Biochemist: The target is the addiction module antidote protein, HigA family, from Pseudomonadota.

Target sequence: MSIPVEDLPLIDFSDIIDPTADRTPLIHPGEILQEDFLKPLGISQYALAKAIGVSPRRINEIVKGQRGMTTDTALRLAAFFGTDPQSWLNLQNHYDMEQARDVMADILARIPHYERLAA

Starting binder: SEERAEMVMILANILLRFFKRLGVKNPESIIKAVEETEDDDEAWEILKELYEELSKKAGEDVSDLRGFLER

This is the structural model for those sequences.
Amino acid sequence: MSIPVEDLPLIDFSDIIDPTADRTPLIHPGEILQEDFLKPLGISQYALAKAIGVSPRRINEIVKGQRGMTTDTALRLAAFFGTDPQSWLNLQNHYDMEQARDVMADILARIPHYERLAA
Amino acid sequence: SEERAEMVMILANILLRFFKRLGVKNPESIIKAVEETEDDDEAWEILKELYEELSKKAGEDVSDLRGFLER
């Protein structure tokens, strides 16, 4: 089923979202780099590393999800692809936040909400 | 242009990954609508509208992809 272009702003996503569907794993920015930039553009990890002046190991580890996207790497990628570096950092922050919520749930539940102390 | 068309499709595929994480039914049909749009500027606007509507209606606090969309 395709959605007519002129109707896209009117879409009620509540009819499209299936709350019972299995969700994909957390999306690491390295998956996006490999699958949505490098592969479609025909750029190898080695060629990218050479172009932006980092080791091929750093690129490989990012793509495998073993290394996080730092500000340094985000700036280099943004310069190379002509995109805003904040987008790469937002992807990493989202990944880190979602992963931390699961791990820290019990710790966070025990943190009291701020309130003024009674005199 | 060819560079803009490539970026449109890259961004569409990124949205597809987020749609799948959120459990959107038939997410490929959304991407097909973008692919069938010949005007790159119109396709950009469709992607921006999809991102805004998804964020607003799904209640999902996702990373801000607007930097990819605002070139």

Structural biologist: All the structures and binding outcomes here come from computation, not from measurement.

Biochemist: What does F18Y/I30A do to the binder?

Structural biologist: Predicted binding is about the same. In helix 1, F18 lies against target I27 and L91, while the more polar tyrosine keeps only I27. In helix 2, A30 reaches target I11, where isoleucine has no steady partner. The backbone hydrogen bond from binder K25 to target I16 also disappears. The starting sequence remains the working design.

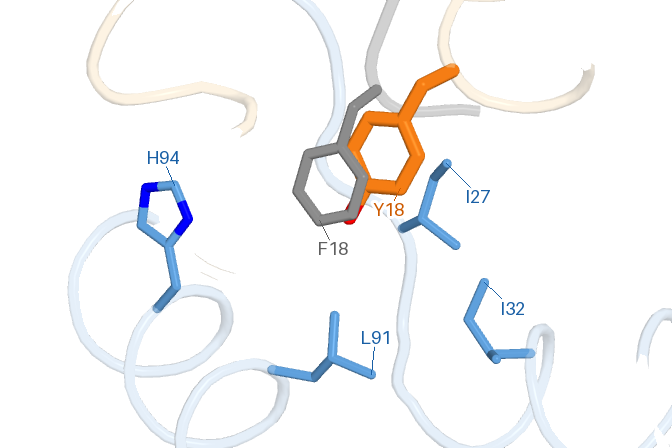
F18Y beside target I27, I32, L91 and H94, with the old side chain gray, the new one orange and target residues blue. Here and below, any dashes link polar atoms that lie close in one sampled model; only those that persist from model to model count as bonds in the text.

Biochemist: And L22A/R71N?

Structural biologist: It ranks level with the working design. Position 22 only grazes the target with either side chain. Asparagine at the binder's C-terminus gives up arginine's contact with target T83, which suggests that contact matters little.

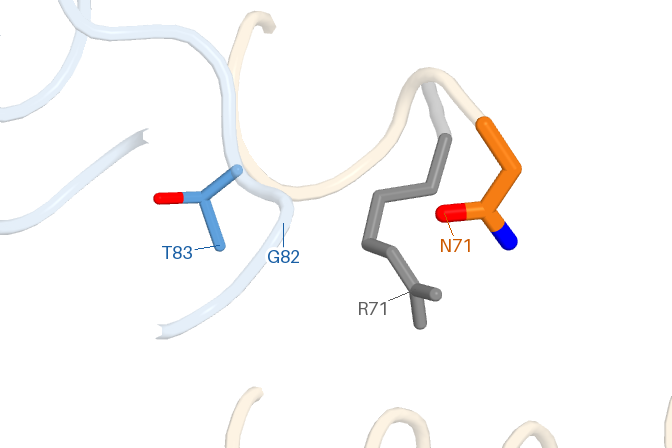
R71N near target G82 and T83.

Biochemist: How does K57Q/S63D fare?

Structural biologist: Computed binding hardly moves. Glutamine in helix 3 rests on target F13 as lysine does, so the charge seems dispensable. Position 63, in helix 4, makes no lasting contact either way.

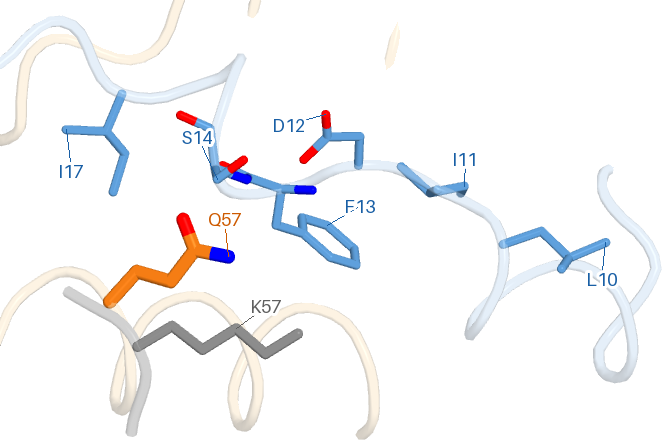
K57Q beside the target loop containing I11, F13 and I17.

Biochemist: What about I10M/N13L?

Structural biologist: Predicted binding is much weaker, and no reliable complex emerges. In the working design, I10 of helix 1 sits against the hydrophobic target residues F37 and L41, while N13 just brushes target D36. Flexible methionine may fit that patch poorly, or leucine may be unwelcome beside a carboxylate.

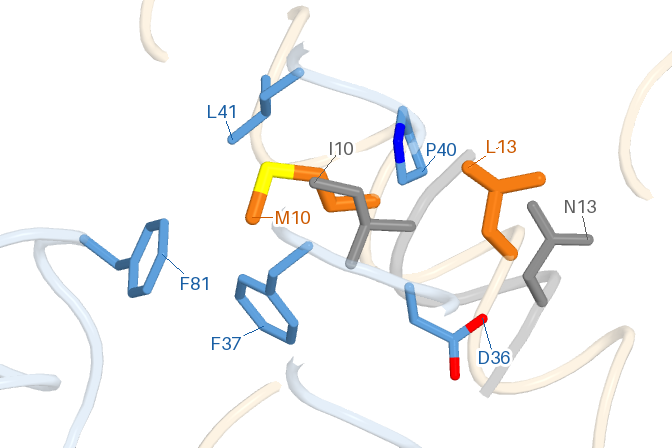
I10M/N13L near target D36, F37 and L41.

Biochemist: What happens with I10Y/K25L?

Structural biologist: It ranks far lower, with no dependable placement on the target. Tyrosine may be too bulky for isoleucine's place against target F37 and L41. Binder K25 bonds to target I16 through its backbone, which leucine could also do. Both designs altering I10 fall sharply, pointing to a need for its branched shape, though neither changes it alone.

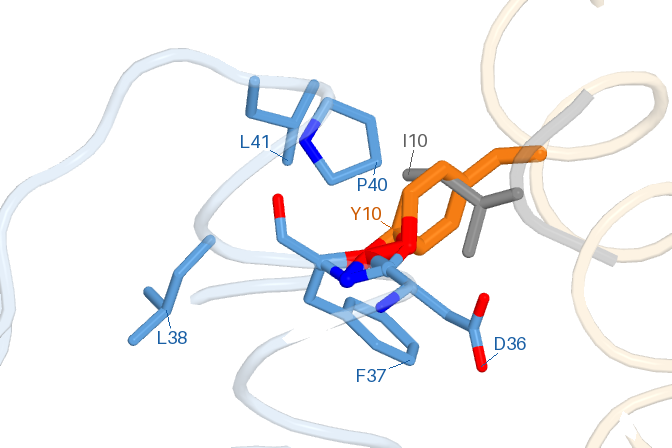
I10Y near target F37, P40 and L41.

Biochemist: And R17L/L54W?

Structural biologist: The pair is computed to be unfavorable, and the binding mode becomes uncertain. R17 in helix 1 forms salt bridges with target E31 and D36 and lies along I27 and E35. Leucine cannot pair with those acids. Tryptophan might also crowd the spot where L54 of helix 3 meets target F13.

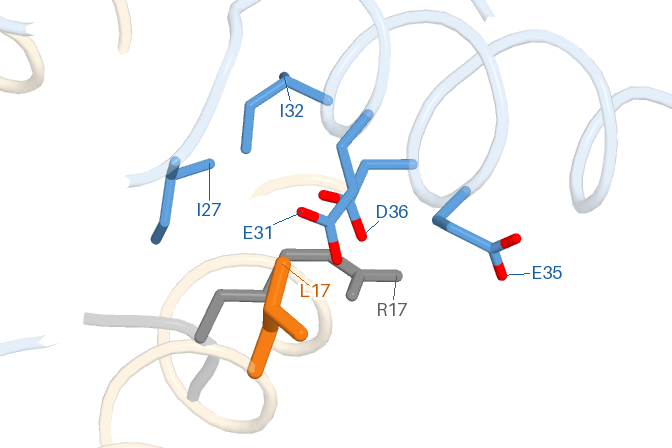
R17L among target I27, E31, E35 and D36.

Biochemist: Where does M7I/E53D land?

Structural biologist: It ranks lower, without a trustworthy pose. Binder M7 in helix 1 contacts target T83, and E53 in helix 3 leans on target F13. Both replacements keep the general chemistry but have less reach, so either might fall short of its partner.

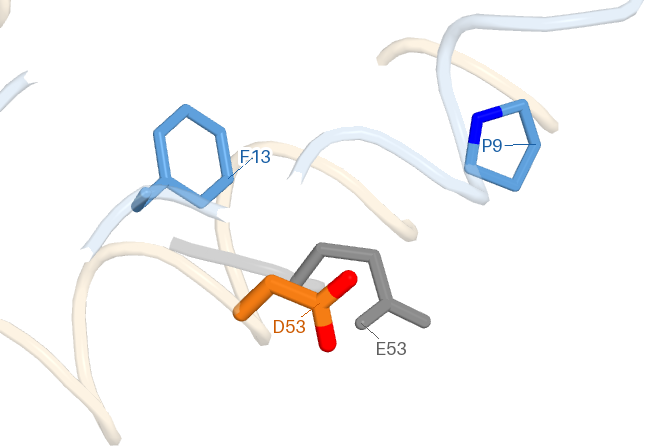
E53D near target P9 and F13.

Biochemist: What comes of I30M/R71A?

Structural biologist: Predicted binding is essentially unchanged. Methionine extends from helix 2 to target F13 and I16, while A71 only skims target T83 and D84. The added hydrophobic contact brings no net gain.

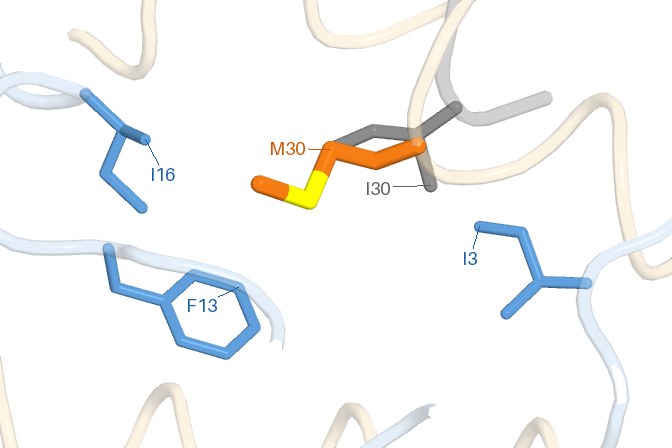
I30M near target I3, F13 and I16.

Biochemist: And G23K/I46W?

Structural biologist: The ranking holds steady. Lysine in the loop after helix 1 merely grazes target I16. Tryptophan in helix 3 keeps isoleucine's contact with target L8 and adds V5. Elsewhere, binder F19 and V24 reach target F13, but F18 loses target L91 and K25 loses its backbone bond. Gains and losses may cancel.

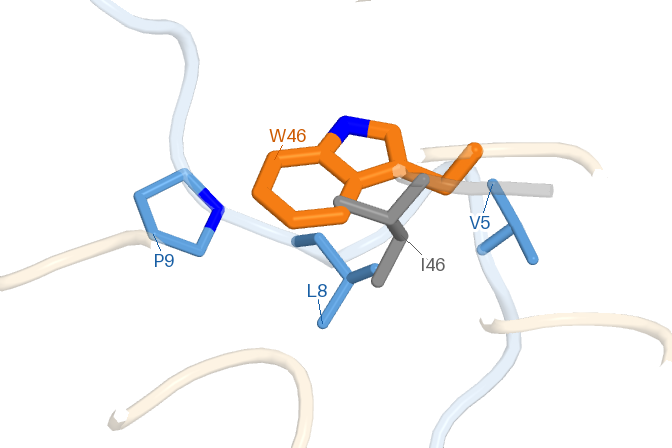
I46W beside target V5, L8 and P9.

Biochemist: How about R17M/G23E?

Structural biologist: Computed binding goes down sharply, and no convincing pose is found. Methionine keeps some of arginine's length but cannot form the salt bridges to target E31 and D36. Glutamate also puts negative charge near target D18. Both designs lacking R17 decline, which suggests its charge matters, although each carries a second substitution.

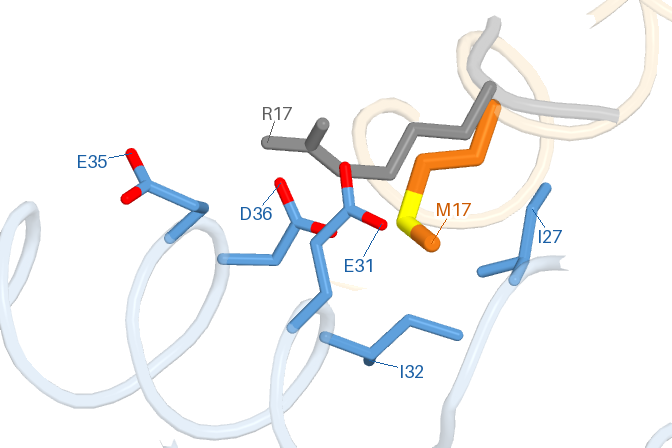
R17M, laid onto the working design's pose, near target E31, E35 and D36.

Biochemist: What does F18E/R71F give?

Structural biologist: Predicted binding is weaker, with the binder's position unresolved. Glutamate replaces a ring that lies against target I27 and L91, and burying a charge there is probably costly. Position 71 tolerates asparagine and alanine, so I suspect F18E, though a bulky F71 near target T83 could contribute.

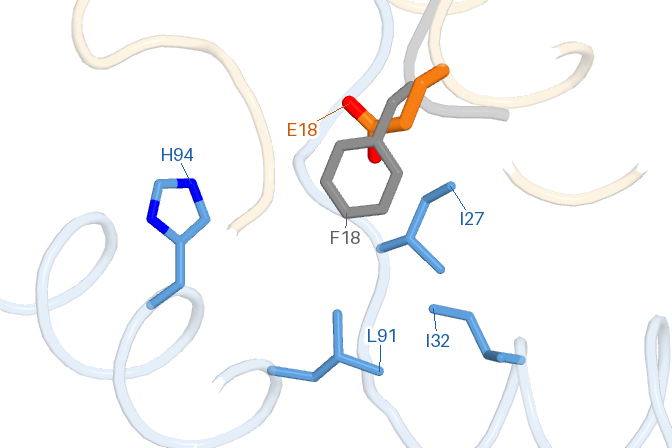
F18E among target I27, I32, L91 and H94.

Biochemist: And T37R/R71A?

Structural biologist: This is computed to be neutral. Binder loop position 37 has no steady partner before or after, and losing the contact between binder position 71 and target T83 again carries no apparent cost.

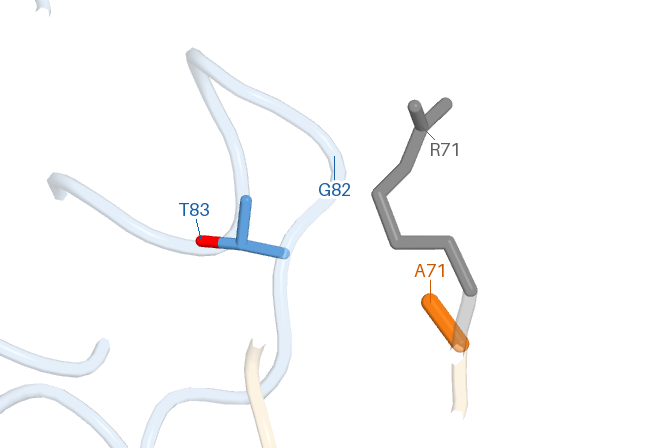
R71A near target G82 and T83.

Biochemist: What is the result of E60T/D64H?

Structural biologist: It ranks about the same, so we still keep the starting sequence. Threonine removes a loop charge close to the like-charged target E98. In helix 4, histidine touches target N90 and H94, but loses the backbone hydrogen bond that D64 makes to N90. Binder F18 also slips off target L91.

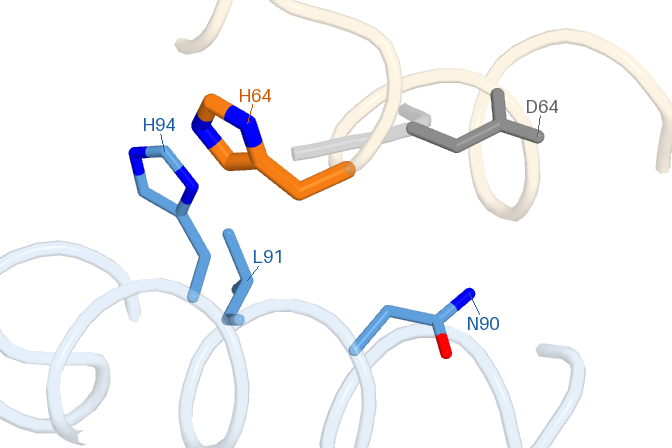
D64H beside target N90, L91 and H94.

Biochemist: And D64Y/G67S?

Structural biologist: Predicted binding is much stronger, and this becomes the working design. Tyrosine gives up the backbone bond to target N90 but spreads across N90, L91 and H94. Serine keeps glycine's backbone bond to target S87 and adds hydrogen bonds to S87 and N90. A broad ring and a small hydroxyl plausibly complement this partly polar target helix, even though binder F68 loses contact with target F37 and W88. Neither substitution can be credited alone.

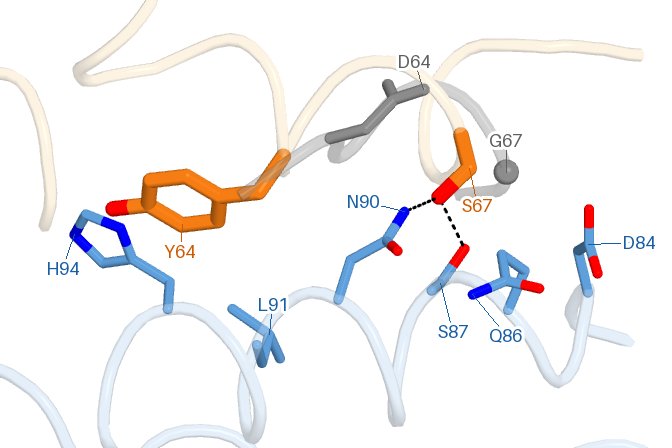
D64Y/G67S against target S87, N90, L91 and H94.

Biochemist: What does G23R/R71I do on that background?

Structural biologist: Computed binding goes up, and both are carried forward. Where glycine only grazes target I16, arginine forms a backbone-to-backbone hydrogen bond with target D18, bonds to the backbone of P19, and lies along P19, A21 and the target's own R23, despite the like charge. Binder R21 also gains a bond to the backbone of target T24. At position 71, arginine has no steady contact by now and isoleucine scarcely reaches target G82 and T83, so the loop is the likelier source. The earlier lysine design shows no gain, hinting that positive charge alone is not enough.

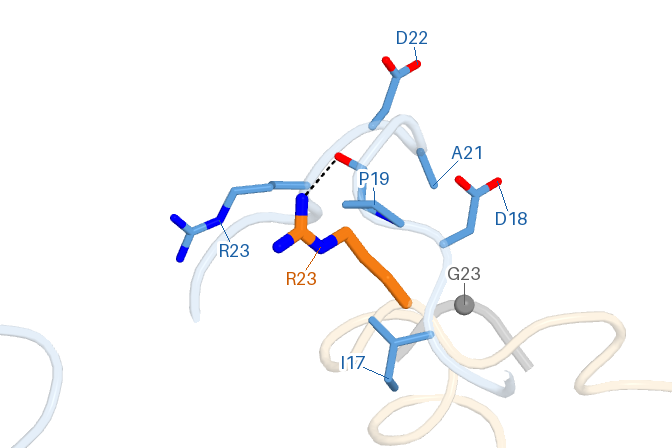
G23R alongside target D18, P19, A21 and R23.

Biochemist: And I14V/L54V?

Structural biologist: It ranks higher and becomes the working design. In helix 1, the smaller valine keeps target D36 but loses I32 and F37. L54 has no steady partner in the preceding design, and V54 only brushes target I16, while binder I30 gains contact with I16. These contacts don't readily explain the improvement.

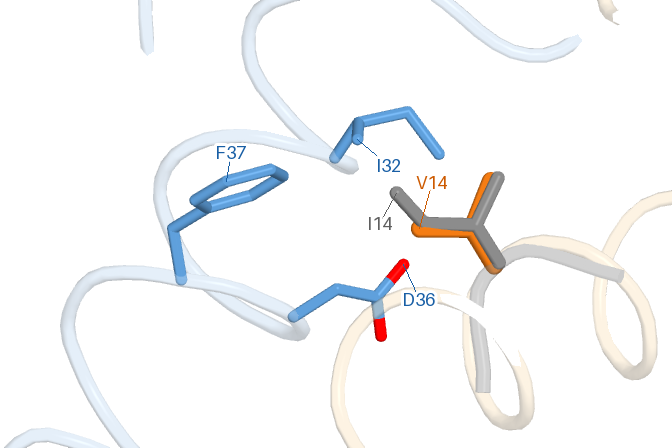
I14V near target I32, D36 and F37.

Biochemist: Which design is best overall?

Structural biologist: That one, carrying I14V/G23R/L54V/D64Y/G67S/R71I. It ranks far above the start, and its predicted interface is confident.

Final binder: SEERAEMVMILANVLLRFFKRLRVKNPESIIKAVEETEDDDEAWEILKELYEEVSKKAGEDVSYLRSFLEI

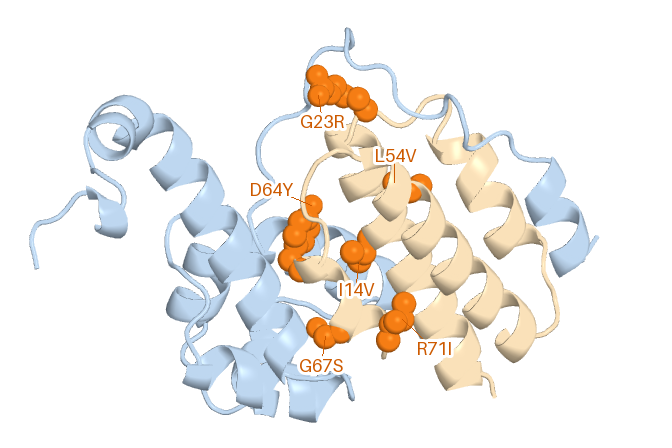
The final complex, with the target pale blue, the binder pale orange and side chains differing from the start as orange spheres.

Biochemist: So what does this target want from a binder?

Structural biologist: With the caution that every substitution comes paired, the predictions favor a largely conserved helix 1: branched I10 against target F37 and L41, positively charged R17 between target E31 and D36, and an aromatic at 18 over target I27 and L91. Helix 4 does best with Y64 on target N90 and H94, S67 hydrogen bonding to target S87 and N90, and F68 retained against target F37 and L91. In the loop, the favored design has arginine at 23 and lysine at 25, gripping the backbone of the target stretch from D15 to P19. Helix 3 covers target L8 and F13 with residues including I46, L50 and E53.

Valines suit binder positions 14 and 54 together, while 22, 30, 37, 57 and 63 tolerate the changes tried. The predictions argue against methionine or tyrosine at 10, an uncharged residue at 17, an acid at 18 and shortening 7 and 53 together, and more tentatively against glutamate at 23 or tryptophan at 54.